# Interface mutations in a nanobody designed against a cytoplasmic protein

Target, cytoplasmic protein: MKTPLNMLHDIVAQISEGTTLLEMIYINTEEMNEETDCALTCIIRSFDKTSEIAYAYIEELAKNEKAAPSHRRKYN

Starting nanobody, numbered sequentially along the chain: EVQLVESGGGLVQPGGSLRLSCAASGFNFDWWAMYWVRQAPGKGLEWVAVISAATNDTYYVDSVKGRFTISRDNAKKSLYLQMNSLRAEDTAVYYCARIDLDSRGPDRAAADFGYRGQGTLVTVSS

The two are predicted to dock like this:
Amino acid sequence: MKTPLNMLHDIVAQISEGTTLLEMIYINTEEMNEETDCALTCIIRSFDKTSEIAYAYIEELAKNEKAAPSHRRKYN
Amino acid sequence: EVQLVESGGGLVQPGGSLRLSCAASGFNFDWWAMYWVRQAPGKGLEWVAVISAATNDTYYVDSVKGRFTISRDNAKKSLYLQMNSLRAEDTAVYYCARIDLDSRGPDRAAADFGYRGQGTLVTVSS
Repeated sequence: MKTPLNMLHDIVAQISEGTTLLEMIYINTEEMNEETDCALTCIIRSFDKTSEIAYAYIEELAKNEKAAPSHRRKYN
Repeated sequence: EVQLVESGGGLVQPGGSLRLSCAASGFNFDWWAMYWVRQAPGKGLEWVAVISAATNDTYYVDSVKGRFTISRDNAKKSLYLQMNSLRAEDTAVYYCARIDLDSRGPDRAAADFGYRGQGTLVTVSS
């Protein structure tokens, strides 16, 4: 069963894979007009920033869940 | 501070094998696709292989498919390149890289990689 946190992990995984493919298209394109270059770099930057935000949120949620529900498992 | 340190290069005969390693620090290694790129004498940077951040999907330039294998160990924050059936045209300085387009200036080429180490030399020669 997937938790909301695990579902967020799956979403970020798909974003990260799409970002990698876009990066590969960008670096393998030898000639590119300025408009296309800007569009690709803007999209890649947007996905990178989204992934960073999502990973940071995932880490905070995982830390908060571990701190709250499992706070006493070692002593109780 | 982002640091990438490559190792494992050397002199090898054609048909031989080498395994390159890259130690990463100063950033959340798990969050980023990682690249191996290379620069042959007198040439620009060429990407060789990439491994995605979350799914560990791998992609290779055609000239190395079936011969090279990229892998990562997120617990050790390490990136690897297993190179088999080496050829003279594989001679290059190999770099571990993370793309960062925000550090790219307006005059930089599309293959400019934002973060890379100092590289490790692979020489394939009889």

All structures and outcomes reported here came from computation, and none was measured.

## CDR1 and CDR2 against the target helices

The first mutant carried W32Y in CDR1, where Trp32 had rested against target Asp48. With this mutation, the complex was predicted to be more stable, and the mutant became the current lead. Tyr32 hydrogen-bonded to target Glu52, suggesting that a hydroxyl-bearing ring suited this acidic patch.

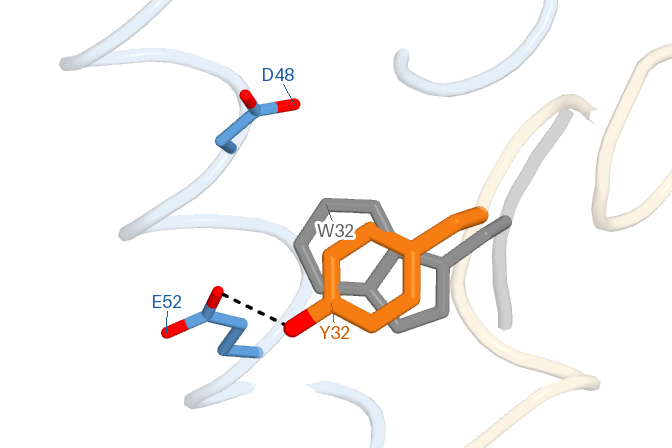
W32Y near target Asp48 and Glu52, with the old side chain in gray, the new one in orange and target residues in blue. These views use one predicted model apiece and draw its polar contacts as dashes; some don't hold up in repeat predictions, and the text doesn't count them.

A33S in CDR1 was combined with D57K in CDR2. Ala33 had grazed target Thr20 and Glu23, while Asp57 had faced the like-charged target Glu17. Following these mutations, the target was expected to be bound better than by the current lead, and both were kept. Ser33 hydrogen-bonded to Thr20, and Lys57 replaced the repulsion with a salt bridge to Glu17. Either or both could have produced the gain.

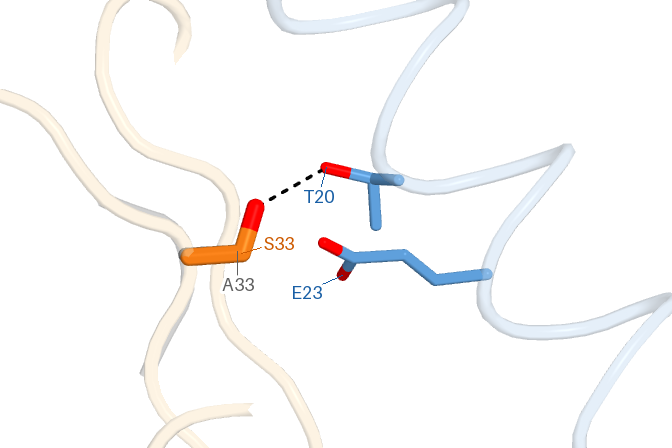
A33S beside target Thr20 and Glu23.

## CDR3 around target Tyr26

D112S shortened a CDR3 aspartate that had lain against target Tyr26. All told, the variant was predicted to bind no differently, and the lead was unchanged. Ser112 only brushed target Tyr26 and Ile27, while binder Ile99 gained contact with Ile27 and binder Trp47 lost it. Removing the charge apparently offered little by itself.

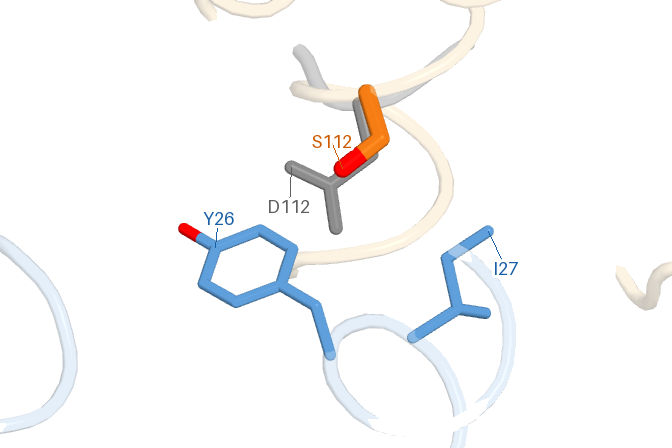
D112S near target Tyr26 and Ile27.

R108Y replaced a CDR3 arginine that had contacted target Tyr26, hydrogen-bonded to the backbone of Tyr26 and Thr29, and formed a salt bridge with Asp37. Per the model, the mutation probably impaired recognition of the target, and it was dropped. Tyr108 scarcely reached Tyr26. New packing by binder Trp31 and Ile99 apparently did not offset the lost polar interactions.

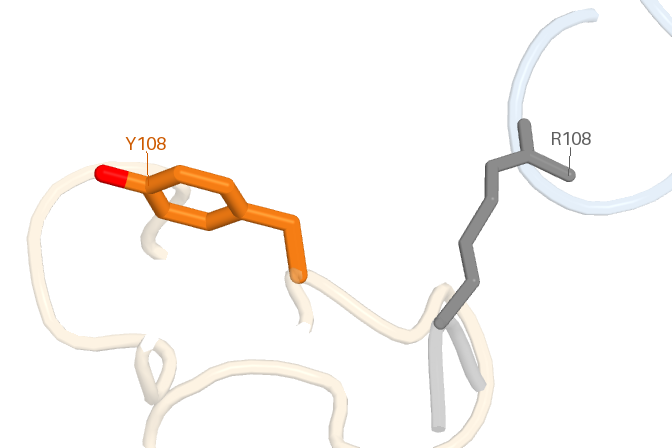
R108Y, with the old binder laid onto the new pose and no target residue close enough to be drawn.

R108N exchanged the same backbone-binding arginine for a small amide. If tested, this mutant would be expected to come out behind the current lead, so Arg108 stayed. Asn108 made only marginal contact with target Tyr26. Together, the two replacements suggested that polarity was insufficient without the reach and charged tip of arginine.

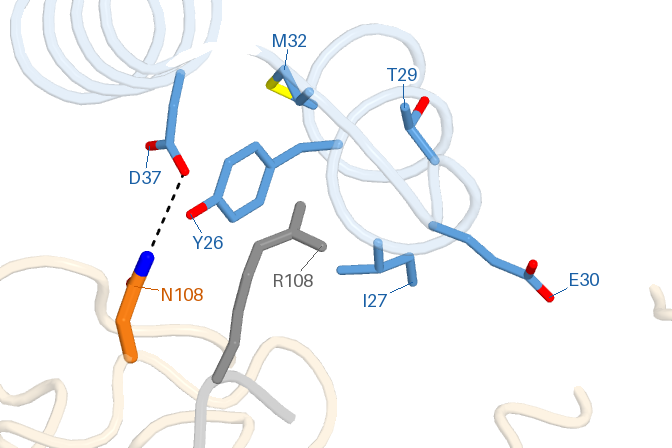
R108N with target Tyr26, Ile27, Thr29, Glu30, Met32 and Asp37.

## The helical face from target Val12 to Ile27

A54G removed a CDR2 methyl group that had packed against target Val12 and Ala13. Once the binder acquired it, the modelled complex was less stable, and Ala54 was retained. Gly54 merely skimmed target Ala13 and Tyr55, and binder Arg108 lost its hydrogen bond to the target Tyr26 backbone. Reduced nonpolar packing and a more flexible loop were both plausible causes.

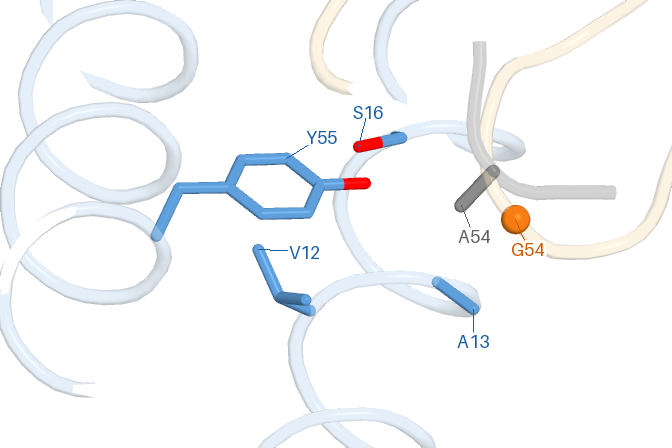
A54G among target Val12, Ala13, Ser16 and Tyr55.

Y35K altered a CDR1 tyrosine that had hydrogen-bonded to target Glu23 and leaned on Ile27. Following this mutation, the target was predicted to be bound far worse than by the current lead, which was kept. The mutant could not be placed reliably on the target, so no contacts were available to explain the result. Lysine might have complemented Glu23, but it lacked the ring that had met Ile27.

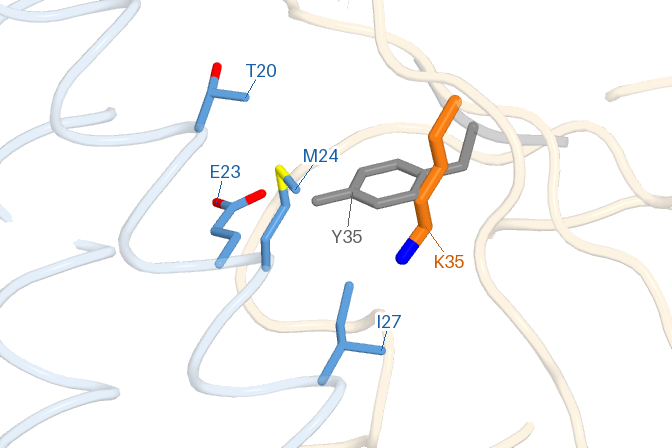
Y35K with target Thr20, Glu23, Met24 and Ile27.

D112I placed a branched nonpolar side chain where the CDR3 aspartate had touched target Tyr26. Overall, the variant was computed to bind more strongly, and it became the current lead. Ile112 packed against target Tyr26 and Ile27. Binder Ile99 also reached Ile27, and binder Arg108 hydrogen-bonded to that residue's backbone. Since serine had made no difference, the gain probably came from covering this hydrophobic patch rather than simply removing a charge.

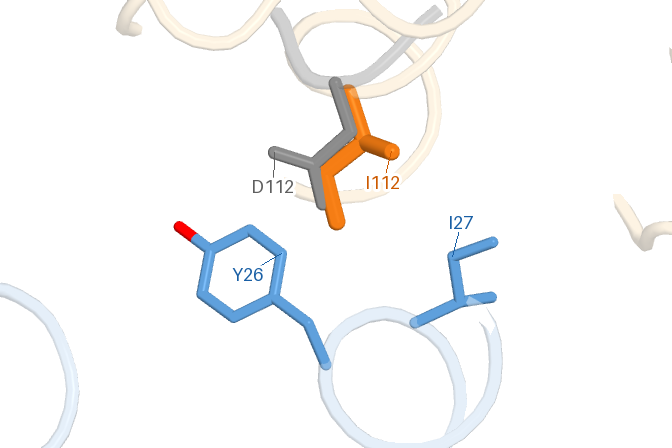
D112I near target Tyr26 and Ile27.

K57T changed the CDR2 lysine, which in the new lead touched target Glu17 without a salt bridge. According to the model, recognition was probably left intact, and Lys57 stayed. Thr57 packed against Glu17 and hydrogen-bonded to it, and binder Ser52 also gained a hydrogen bond to that glutamate. A neutral donor thus seemed to serve as well as a positive charge.

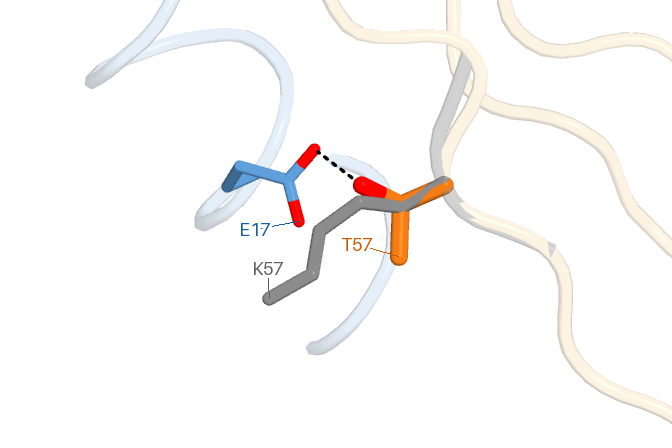
K57T beside target Glu17.

V50W in CDR2 was paired with I99R in CDR3. Val50 had sat against target Thr20 and Met24, and Ile99 against target Glu23 and Ile27. In a test, the mutant would be expected to fall far behind the current lead, and it was discarded. Trp50 hydrogen-bonded to Thr20 but left Met24, while Arg99 formed salt bridges with target Glu23 and Asp48 but left Ile27. Binder Ser33 lost its bond to Thr20, and binder Tyr35 its contact with Ile27. The larger side chains may have disrupted a close fit, although their effects could not be separated.

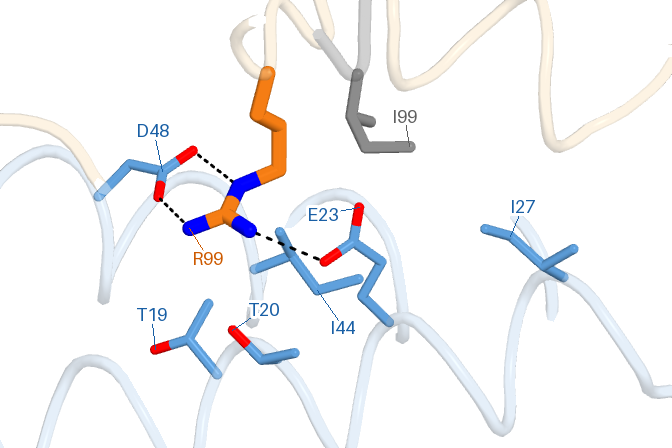
I99R among target Thr19, Thr20, Glu23, Ile27, Ile44 and Asp48.

## The interface center and its flanks at target Arg45 and Tyr55

R104P removed a CDR3 arginine positioned near the similarly charged target Arg45. With proline in place, the complex was predicted to be about as stable as before, and the lead stood. Pro104 had no persistent target contact, and binder Leu101 stopped packing against Arg45. Any relief of repulsion may have been cancelled by that loss.

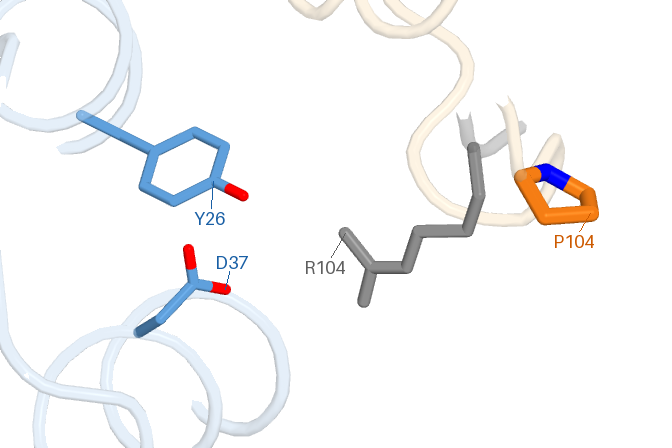
R104P with target Tyr26 and Asp37.

Y35R substituted arginine for the CDR1 tyrosine that had spanned target Glu23 and Ile27. After this mutation, modelled binding was far worse than that of the current lead, and Tyr35 was retained. Arg35 still touched both residues and formed a salt bridge with Glu23, so its own contacts did not explain the drop. However, binder Val50 lost target Thr20, and binder Ile99 and Arg108 lost their contacts with Ile27. Taken with Y35K, this suggested that a flexible cation could not replace the ring in supporting the surrounding interface.

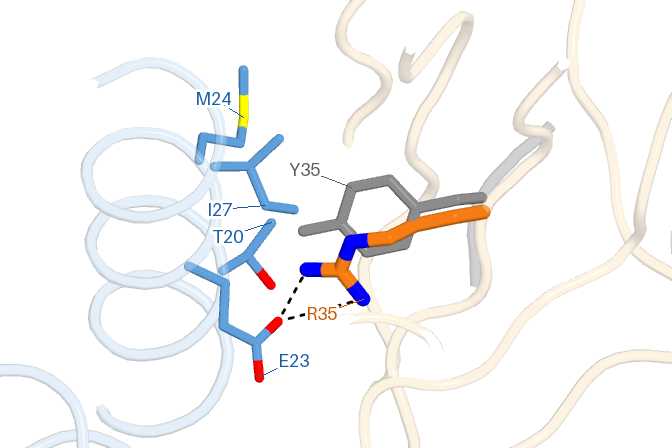
Y35R with target Thr20, Glu23, Met24 and Ile27.

D30F in CDR1 was introduced together with I99Q in CDR3. Asp30 had lightly touched target Tyr55, and Ile99 had packed against target Glu23 and Ile27. All told, the variant was predicted to bind far more weakly, and neither mutation was kept. Phe30 settled against Tyr55, but Gln99 only grazed target Glu23 and Asp48, and binder Tyr35 and Trp47 both lost Ile27. Poorer packing around Ile27 was a plausible cause, although neither mutation was examined alone.

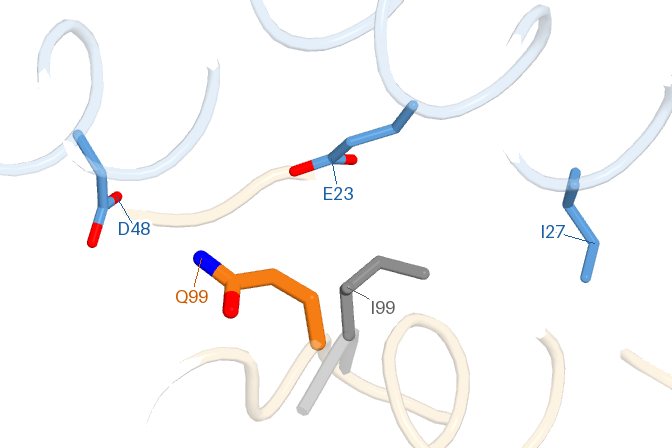
I99Q near target Glu23, Ile27 and Asp48.

D102W and F113I were both made in CDR3, where Asp102 had formed a salt bridge with target Arg45 and Phe113 had contacted target Ile27. Per the model, the pair probably impaired recognition, and it was not carried forward. Trp102 lay against Arg45 without pairing its charge, Ile113 made no lasting target contact, and binder Ile112 lost target Tyr26. The missing salt bridge, the reduced packing or both could have been responsible.

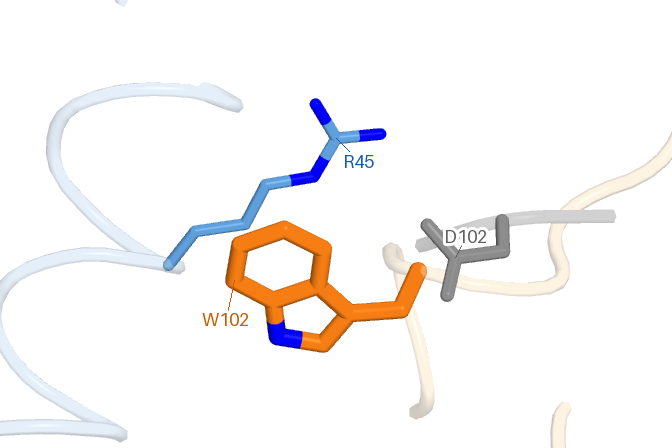
D102W beside target Arg45.

W31V reduced a CDR1 side chain that had covered target Glu52, Tyr55 and Ala56. If tested, the mutant would be expected to finish about level with the current lead, which remained in place. Val31 contacted target Ser51, Glu52 and Tyr55, while binder Asp30 engaged Tyr55 and binder Tyr32 reached target Asp48. These adjustments may have compensated for the missing indole and for a contact lost between binder Trp47 and target Ile27.

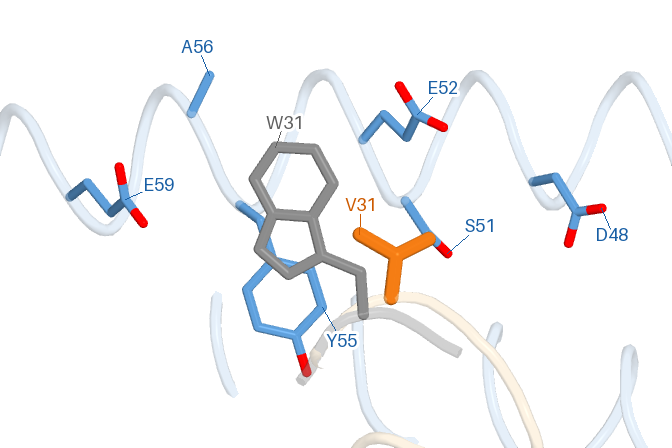
W31V with target Asp48, Ser51, Glu52, Tyr55, Ala56 and Glu59.

## The surface around target Thr20 and Glu23

I99A truncated the CDR3 isoleucine that had rested on target Glu23 and Ile27. With this mutation, the complex was computed to be less stable, and Ile99 stayed. Ala99 hardly reached Glu23, and binder Tyr35 and Arg108 also lost their contacts with Ile27. This single mutation supported a packing role for Ile99, consistent with the loss of Ile27 contact in the arginine and glutamine mutants.

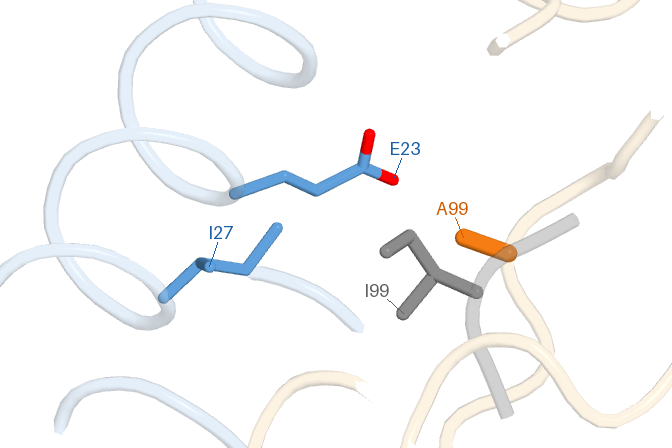
I99A near target Glu23 and Ile27.

S52R in CDR2 was combined with F113Y in CDR3. Ser52 had been in slight contact with target Thr20, and Phe113 had packed against target Ile27. Following these mutations, the target was predicted to be bound far worse than by the current lead, and both were rejected. Arg52 contacted Thr20 and formed a salt bridge with target Glu17, while Tyr113 stayed on Ile27. Binder Lys57 lost Glu17, and binder Arg108 lost its bond to the Ile27 backbone. Crowding near Glu17 or an ill-placed hydroxyl may have contributed, but the contacts did not account for so large a decline.

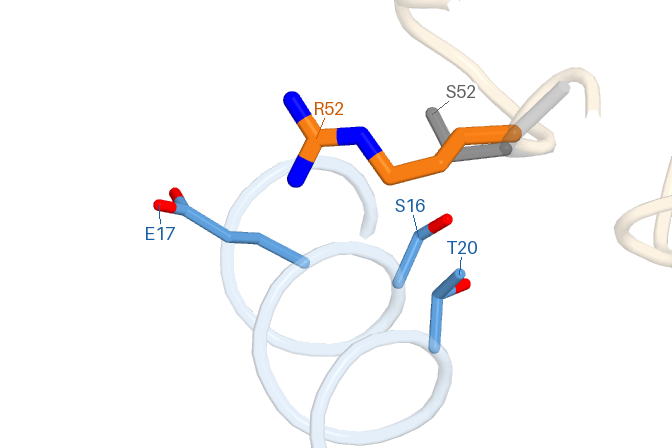
S52R with target Ser16, Glu17 and Thr20.

S33Y enlarged the CDR1 serine that had hydrogen-bonded to target Thr20. Overall, the variant was predicted to bind far more weakly, and Ser33 was kept. No dependable binding arrangement emerged. Because alanine and serine had both been accommodated, a lack of room for the ring was the likely explanation.

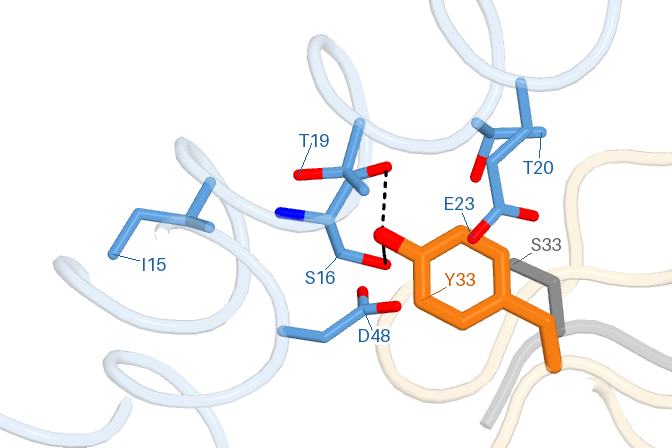
S33Y among target Ile15, Ser16, Thr19, Thr20, Glu23 and Asp48.

## The whole interface

The best design carried W32Y, A33S, D57K and D112I. It was predicted to bind far better than the starting nanobody, and its interface was modelled with moderate confidence.

Final nanobody: EVQLVESGGGLVQPGGSLRLSCAASGFNFDWYSMYWVRQAPGKGLEWVAVISAATNKTYYVDSVKGRFTISRDNAKKSLYLQMNSLRAEDTAVYYCARIDLDSRGPDRAAAIFGYRGQGTLVTVSS

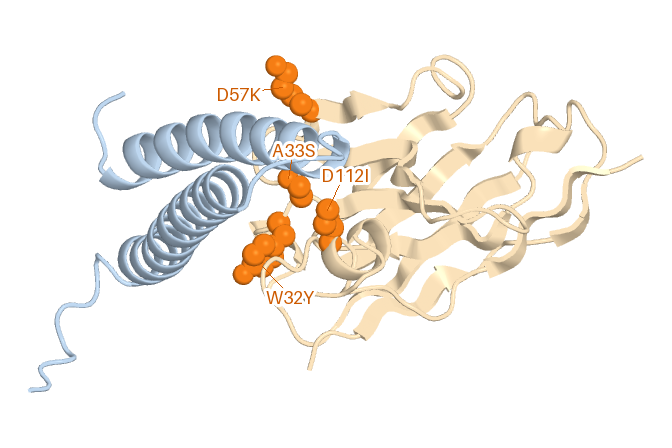
The final complex, with the target in pale blue, the binder in pale orange and side chains that differ from the start as orange spheres.

The predictions favored nonpolar coverage of target Tyr26 and Ile27, with isoleucine at binder positions 99 and 112, and with binder Tyr35 both touching Ile27 and hydrogen-bonding to target Glu23. Binder Val50 and Phe113 added packing, and binder Asp102 paired with target Arg45, although these were changed only in double mutants. Binder Trp47, Thr55, Tyr59 and Leu101 also lined the interface but were never varied.

Elsewhere on the binder, the predictions favored arginine at 108 to reach the target backbone, tyrosine at 32 facing target Glu52, a small residue at 33 and alanine over glycine at 54. Lysine and threonine served about equally at 57, opposite target Glu17, while position 31 tolerated valine and 104 tolerated proline. The changes to avoid were a cation at 35, a bulky ring at 33 and replacements at 99 that gave up contact with target Ile27. New salt bridges did not rescue predicted binding in mutants that lost the surrounding packing.